# Side-chain edits in a minibinder against a plant lipid-transfer protein

The starting design was a 71-residue minibinder that laid its second and third helices against a mostly helical face of a non-specific lipid-transfer protein from Pentapetalae. All structures and binding effects here are computed predictions, so treat them as reasonable guesses and not as measurements.

Target sequence: MESVAATCVLMILVTSVTNSEATISSCSDVIKNLKPCVNYLMSGSGKPPGPCCSGVKALAAAAATSADKKTACNCIKSTSKSLNINSQLAQALPGNCGISLPISVSPNADCSKVG

Starting binder: SEADRRAKALYPIVKRKVERLAREREGTPEAQELRQIAIIAANFLADDEPRMRALGRRLLRYLRRLVARLQ

Predicted structure:
Amino acid sequence: MESVAATCVLMILVTSVTNSEATISSCSDVIKNLKPCVNYLMSGSGKPPGPCCSGVKALAAAAATSADKKTACNCIKSTSKSLNINSQLAQALPGNCGISLPISVSPNADCSKVG
Amino acid sequence: SEADRRAKALYPIVKRKVERLAREREGTPEAQELRQIAIIAANFLADDEPRMRALGRRLLRYLRRLVARLQ
Repeated sequence: MESVAATCVLMILVTSVTNSEATISSCSDVIKNLKPCVNYLMSGSGKPPGPCCSGVKALAAAAATSADKKTACNCIKSTSKSLNINSQLAQALPGNCGISLPISVSPNADCSKVG
Repeated sequence: SEADRRAKALYPIVKRKVERLAREREGTPEAQELRQIAIIAANFLADDEPRMRALGRRLLRYLRRLVARLQ
């Protein structure tokens, strides 16, 4: 893995590492997992879509380190501010998916406390 | 769509400004926000679903306002 000098191969592998072994290395990874939730979080009601909950679960599994959690928190915070996400739906999202999420999904989260 | 084509043409121009401003302000919260919003906008603008691309265009407008404020 570290022995692979060809960065092009790593780029291809990163796009295929969306399975259970993925880690959070960038805001792009966070967005890929949570994008199915965005319409629901902006103006939805009732239960989150199935793909949204799948993405929340994958993000929770991938956010292993304090650095991963801070990266995800900052990304979610910036996205939430930019898209005017409903904070009540965001706070309730893990519970509505039946999932324990180690990261706050809120425009007002204090990402220095994630850890 | 015409809005999608315009956004795809505009994004590289805005991204160059973001990269310059982020370098000038390296290590600040502003530089971090600029880089993050640029990544988020690109992701949504490239989505196959029109509703997601529309969100990408909203993110691009937000990014342009942020760039304008920091220039």

Along binder helix 2, Glu33 paired with target Lys81, while Gln36, Ile37, Ile39 and Ile40 covered a patch around target Cys27 and Ser78. Binder Asn43, Phe44, Asp47 and Met52 gathered around target Lys35, and helix 3 reached across to target Ser82 and Leu83. Each trial was compared with the parent, meaning the best design up to that point.

## 1. Asn43 to Ala

Binder Asn43, in helix 2, rested against target Ile31 and hydrogen-bonded to Lys35. With Ala there, predicted binding was lower, and the edit was dropped. The variant could not be placed reliably on the target, possibly because a methyl group offers no side-chain hydrogen bond.

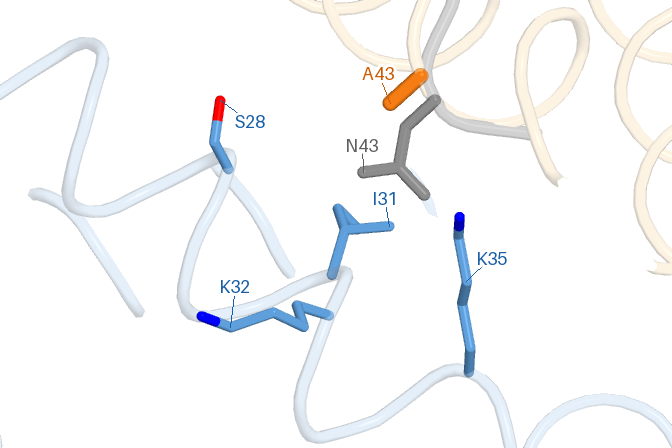
Asn43 to Ala, with the old side chain in gray, the new one in orange, and target Ser28, Ile31, Lys32 and Lys35 in blue. Throughout, dashed lines are the polar contacts of just the one model drawn; the text goes by what most predictions agree on, which may be fewer bonds.

## 2. Asn43 to Glu

The same Asn43, beside target Ile31 and Lys35, became the longer, charged Glu. This variant was expected to bind on par with the parent, which stayed in place. Glu43 kept the backbone hydrogen bond with target Lys35 and formed one to Ser28, while binder Met52 lost touch with Lys35. Taken with the Ala result, this suggests that more than one polar side chain can serve here.

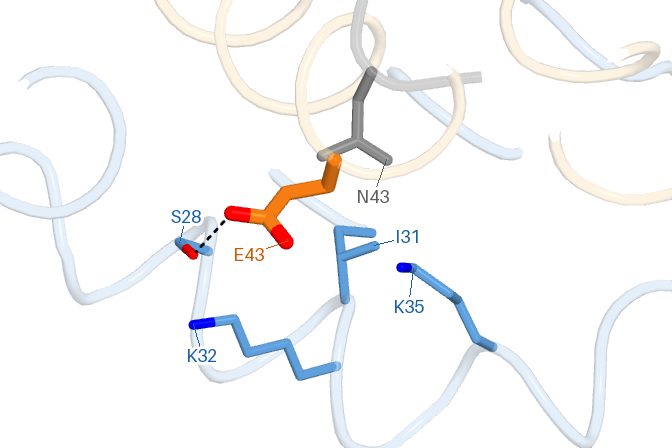
Asn43 to Glu beside target Ser28, Ile31, Lys32 and Lys35.

## 3. Arg58 to Pro

Binder Arg58, in helix 3, leaned on target Leu83. The Pro variant's modelled binding roughly paralleled the parent's, and it was not adopted. Pro58 only grazed Leu83, so that contact probably mattered little in this design. Proline usually strains a helix, and the contacts do not explain why it was tolerated.

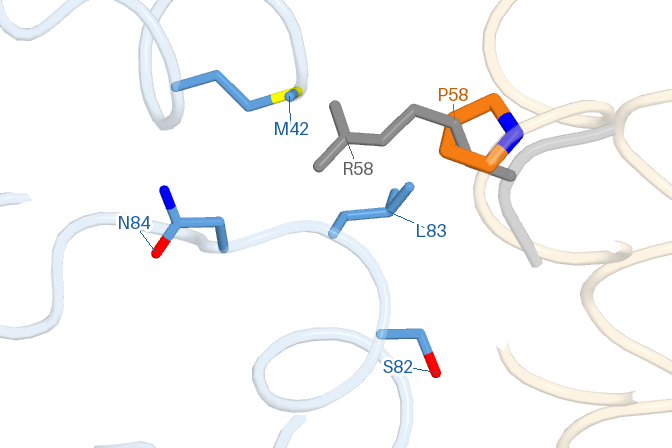
Arg58 to Pro near target Met42, Ser82, Leu83 and Asn84.

## 4. Gln36 to Asp

Binder Gln36, in helix 2, touched target Asn74 and hydrogen-bonded to Ser78. The predicted effect of Asp on target engagement was a large improvement, and this variant became the parent.

Asp36 sat against target Cys27. Binder Ile39 also reached Cys27 and binder Gln32 picked up Asn74, while binder Leu55 left target Val38. The shorter side chain may have let the helix settle more favorably.

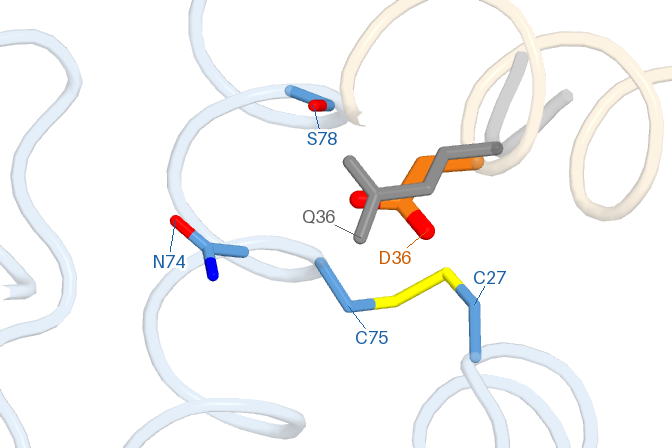
Gln36 to Asp with target Cys27, Asn74, Cys75 and Ser78.

## 5. Ile37 to Tyr

Binder Ile37, in helix 2, lay against target Ser78. Changing it to Tyr greatly weakened predicted affinity, so Ile stayed. No dependable binding arrangement emerged. A likely reading is that the aromatic ring needed more room than the gap between the helices offered.

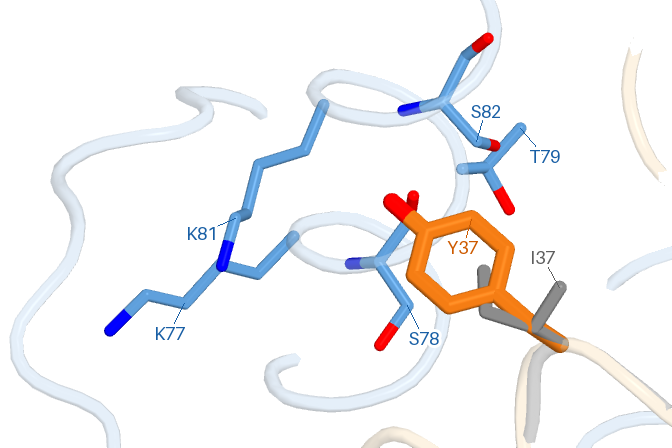
Ile37 to Tyr, overlaid on the parent's pose, with target Lys77, Ser78, Thr79, Lys81 and Ser82.

## 6. Asp36 to Leu

Binder Asp36, in contact with target Cys27, was replaced by hydrophobic Leu. For this edit, computed binding was much lower, and Asp was retained. Leu36 touched both Cys27 and Asn74, and binder Ile39 gained target Ile24, but binder Gln32 lost Asn74 and binder Ile40 lost target Cys75. Leu seems to have made its own contacts at its neighbors' expense, and it also removed a charge.

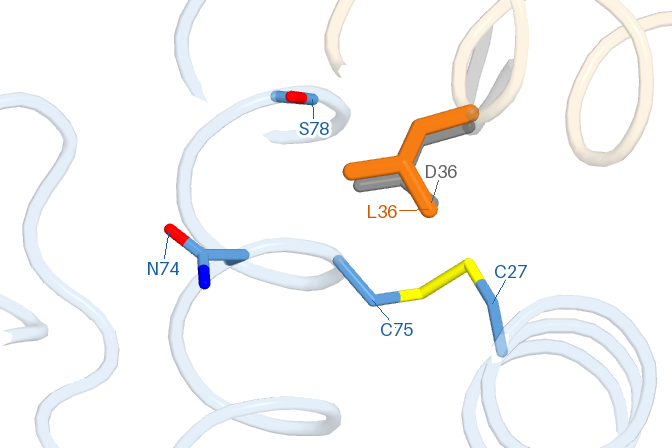
Asp36 to Leu with target Cys27, Asn74, Cys75 and Ser78.

## 7. Ile39 to Ala

Binder Ile39, in helix 2, covered target Cys27 and Ser28. The Ala variant was expected to bind more weakly than the parent and was set aside. Ala39 hardly reached Ser28, and binder Gln32, Glu33 and Ile40 lost their respective links to target Asn74, Lys81 and Cys75. The bulk of Ile probably helped seat this whole stretch of helix.

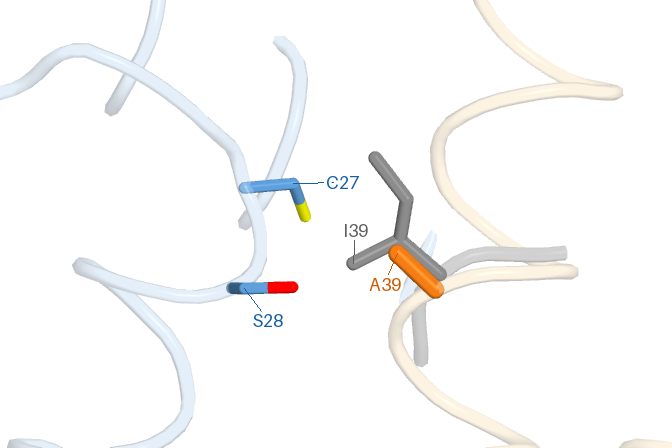
Ile39 to Ala opposite target Cys27 and Ser28.

## 8. Asp36 to Val

Binder Asp36, still against target Cys27, was changed to Val. In the prediction, this variant underperformed the parent by a wide margin and was discarded. Its position on the target was uncertain. Val is close to Asp in size but nonpolar and branched near the backbone, so compactness alone was apparently not enough.

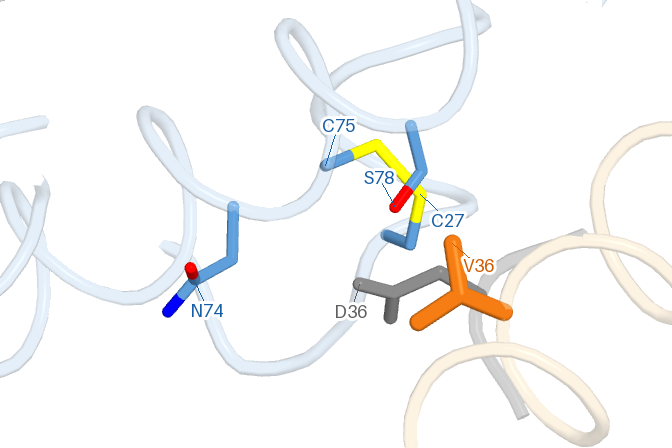
Asp36 to Val with target Cys27, Asn74, Cys75 and Ser78.

## 9. Glu33 to Ala

Binder Glu33, in helix 2, formed a salt bridge with target Lys81. With Ala, modelled target engagement was reduced, and the parent stood. Ala33 made no lasting contact with the target, and binder Gln32 slipped off target Asn74. The charge pair likely helped tether this end of the helix.

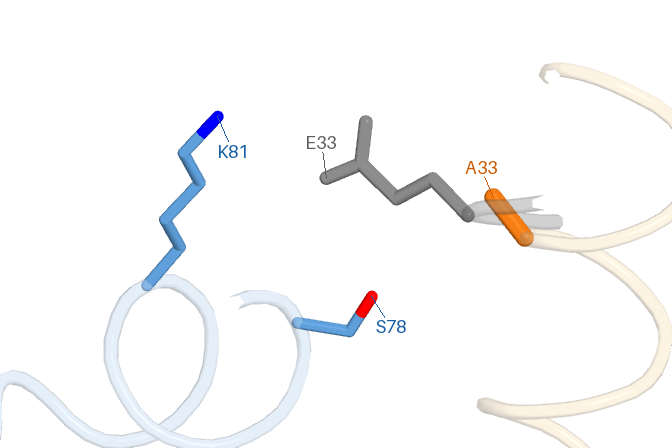
Glu33 to Ala near target Ser78 and Lys81.

## 10. Asp47 to Asn

Binder Asp47, in the loop between helices 2 and 3, made a salt bridge with target Lys35. The edit to Asn sharply weakened predicted affinity and was not kept. The variant had no trustworthy placement on the target. Because Asn preserves nearly the same shape, the missing negative charge is the most plausible cause.

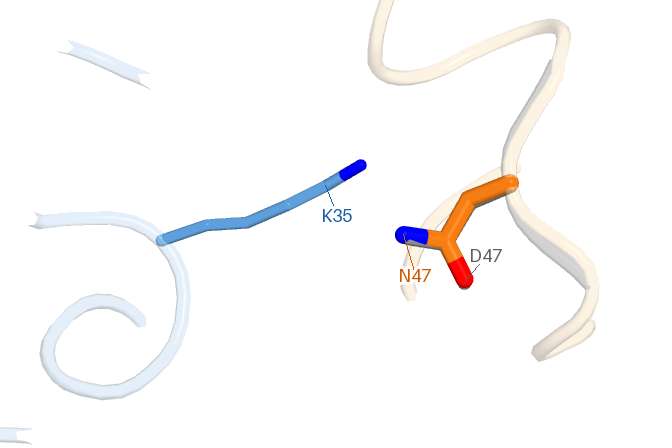
Asp47 to Asn, overlaid on the parent's pose, with target Lys35.

## 11. Ile37 to Val

Binder Ile37, against target Ser78, was shortened by one carbon to Val. Predicted binding was higher, and Val37 joined Asp36 in the new parent.

Val37 only brushed Ser78, but binder Ile40 now met that serine and binder Leu59 reached target Ser82. Together with the Tyr result, this suggests a tight spot where less bulk lets neighboring residues approach.

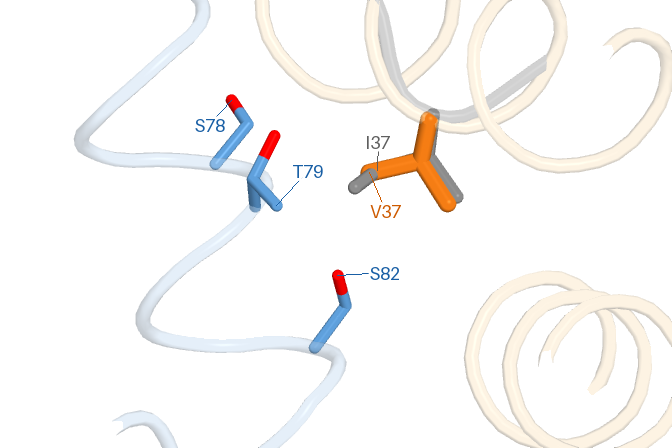
Ile37 to Val facing target Ser78, Thr79 and Ser82.

## 12. Phe44 to Met

Binder Phe44, in helix 2, pressed against target Lys35 and Val38. The Met variant was expected to bind far more weakly than the parent, so Phe remained. No well-defined complex was predicted. Met is also hydrophobic, but its flexible chain presumably could not replace the broad, rigid face of the ring.

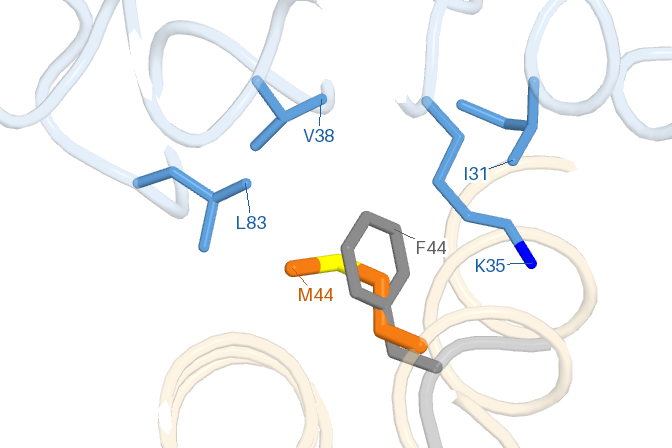
Phe44 to Met among target Ile31, Lys35, Val38 and Leu83.

## 13. Asp36 to Ala

Binder Asp36, next to target Cys27, was trimmed to Ala. The variant's computed binding fell far short of the parent's, and the edit was dropped. It could not be positioned with any certainty. Ala is small and suits helices, so the advantage of Asp probably involved its polar end as well as its short reach.

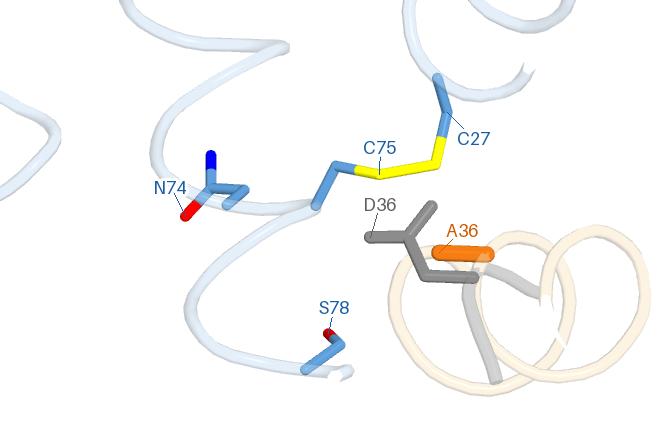
Asp36 to Ala with target Cys27, Asn74, Cys75 and Ser78.

## 14. Tyr62 to Gln

Binder Tyr62, in helix 3, lay over target Ser82. The predicted effect of Gln was a large reduction in target engagement, and Tyr was kept. Gln62 still touched Ser82 and even hydrogen-bonded to its backbone. That bond apparently did not make up for losing the large aromatic surface.

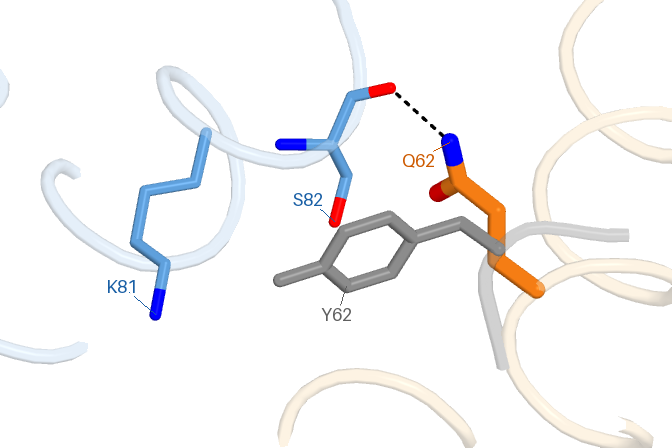
Tyr62 to Gln beside target Lys81 and Ser82.

## 15. Tyr62 to His

The same Tyr62, on target Ser82, was exchanged for His. This greatly weakened modelled affinity, leaving the parent unchanged. His62 stayed on Ser82, but binder Gln32, Glu33 and Ile40 parted from target Asn74, Lys81 and Ser78, respectively. A smaller, more polar ring may have been unable to support the seating of helix 2 as Tyr did.

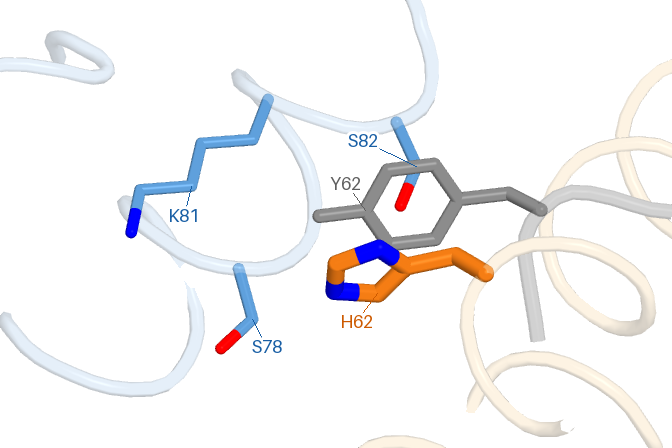
Tyr62 to His near target Ser78, Lys81 and Ser82.

## 16. Asp36 to Asn

Binder Asp36, against target Cys27, became its neutral counterpart, Asn. Predicted binding was lower, and Asp stayed. Asn36 kept the Cys27 contact, and binder Asn43 gained a backbone hydrogen bond with target Lys35, so the contacts do not explain the drop.

The penalty was milder than with Leu, Val or Ala. This suggests that a short polar side chain helped and a negative charge helped further, although Asp36 showed no salt bridge to the target.

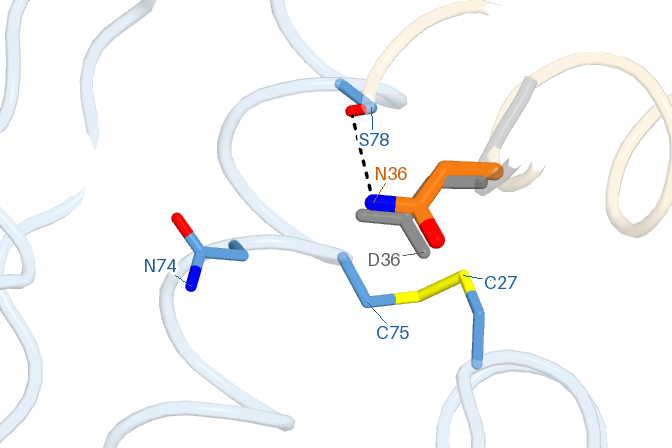
Asp36 to Asn with target Cys27, Asn74, Cys75 and Ser78.

## 17. Leu59 to Ala

Binder Leu59, in helix 3, contacted target Ser82 and Leu83. The Ala variant was expected to bind more strongly than the parent and replaced it.

Ala59 scarcely met either residue. Instead, binder Val37 reached Ser82 and binder Phe44 reached Leu83, while binder Met52 shifted from target Lys35 to Val38. Removing bulk from helix 3 probably let this part of the target rest closer to helix 2.

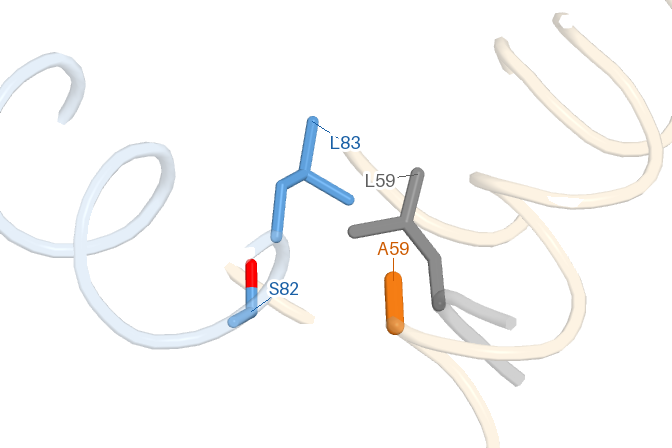
Leu59 to Ala opposite target Ser82 and Leu83.

## The best design and what this target wants

The best design carried Gln36 to Asp, Ile37 to Val and Leu59 to Ala. Its predicted binding was far better than that of the start, and its interface was modelled with confidence.

Final binder: SEADRRAKALYPIVKRKVERLAREREGTPEAQELRDVAIIAANFLADDEPRMRALGRRALRYLRRLVARLQ

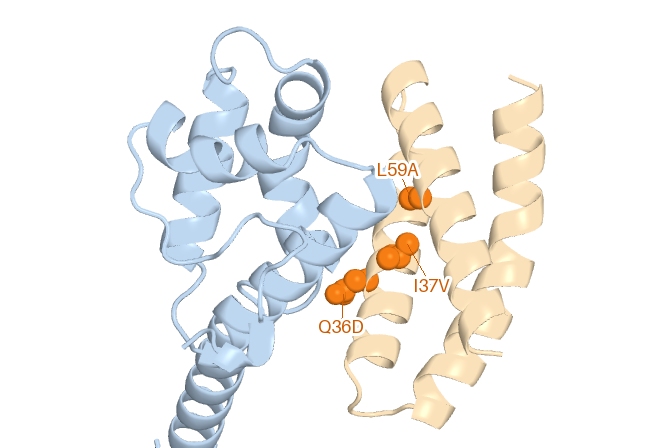
The whole final complex, with the target in pale blue, the binder in pale orange and the side chains that differ from the start as orange spheres.

The predictions favored an interface carried mainly by binder helix 2, with an acidic residue toward each end: Glu33 for target Lys81, and Asp47 in the following loop for target Lys35. They also favored substantial packing groups on the binder, namely Ile39 over target Cys27 and Ser28, Phe44 against Lys35, Val38 and Leu83, and Tyr62 over Lys81 and Ser82.

Between those anchors, the predictions preferred compact side chains, with Asp at binder position 36, Val at 37 and Ala at 59. Position 36 was particular about chemistry, since even Asn fell short. Position 43 accepted either Asn or Glu, and position 58 tolerated Pro in the starting design.

The changes to avoid, by these predictions, were neutralizing either salt bridge, placing a nonpolar residue at 36 or a large ring at 37, cutting 39 or 43 back to Ala, and trading Phe44 or Tyr62 for a smaller or more flexible side chain.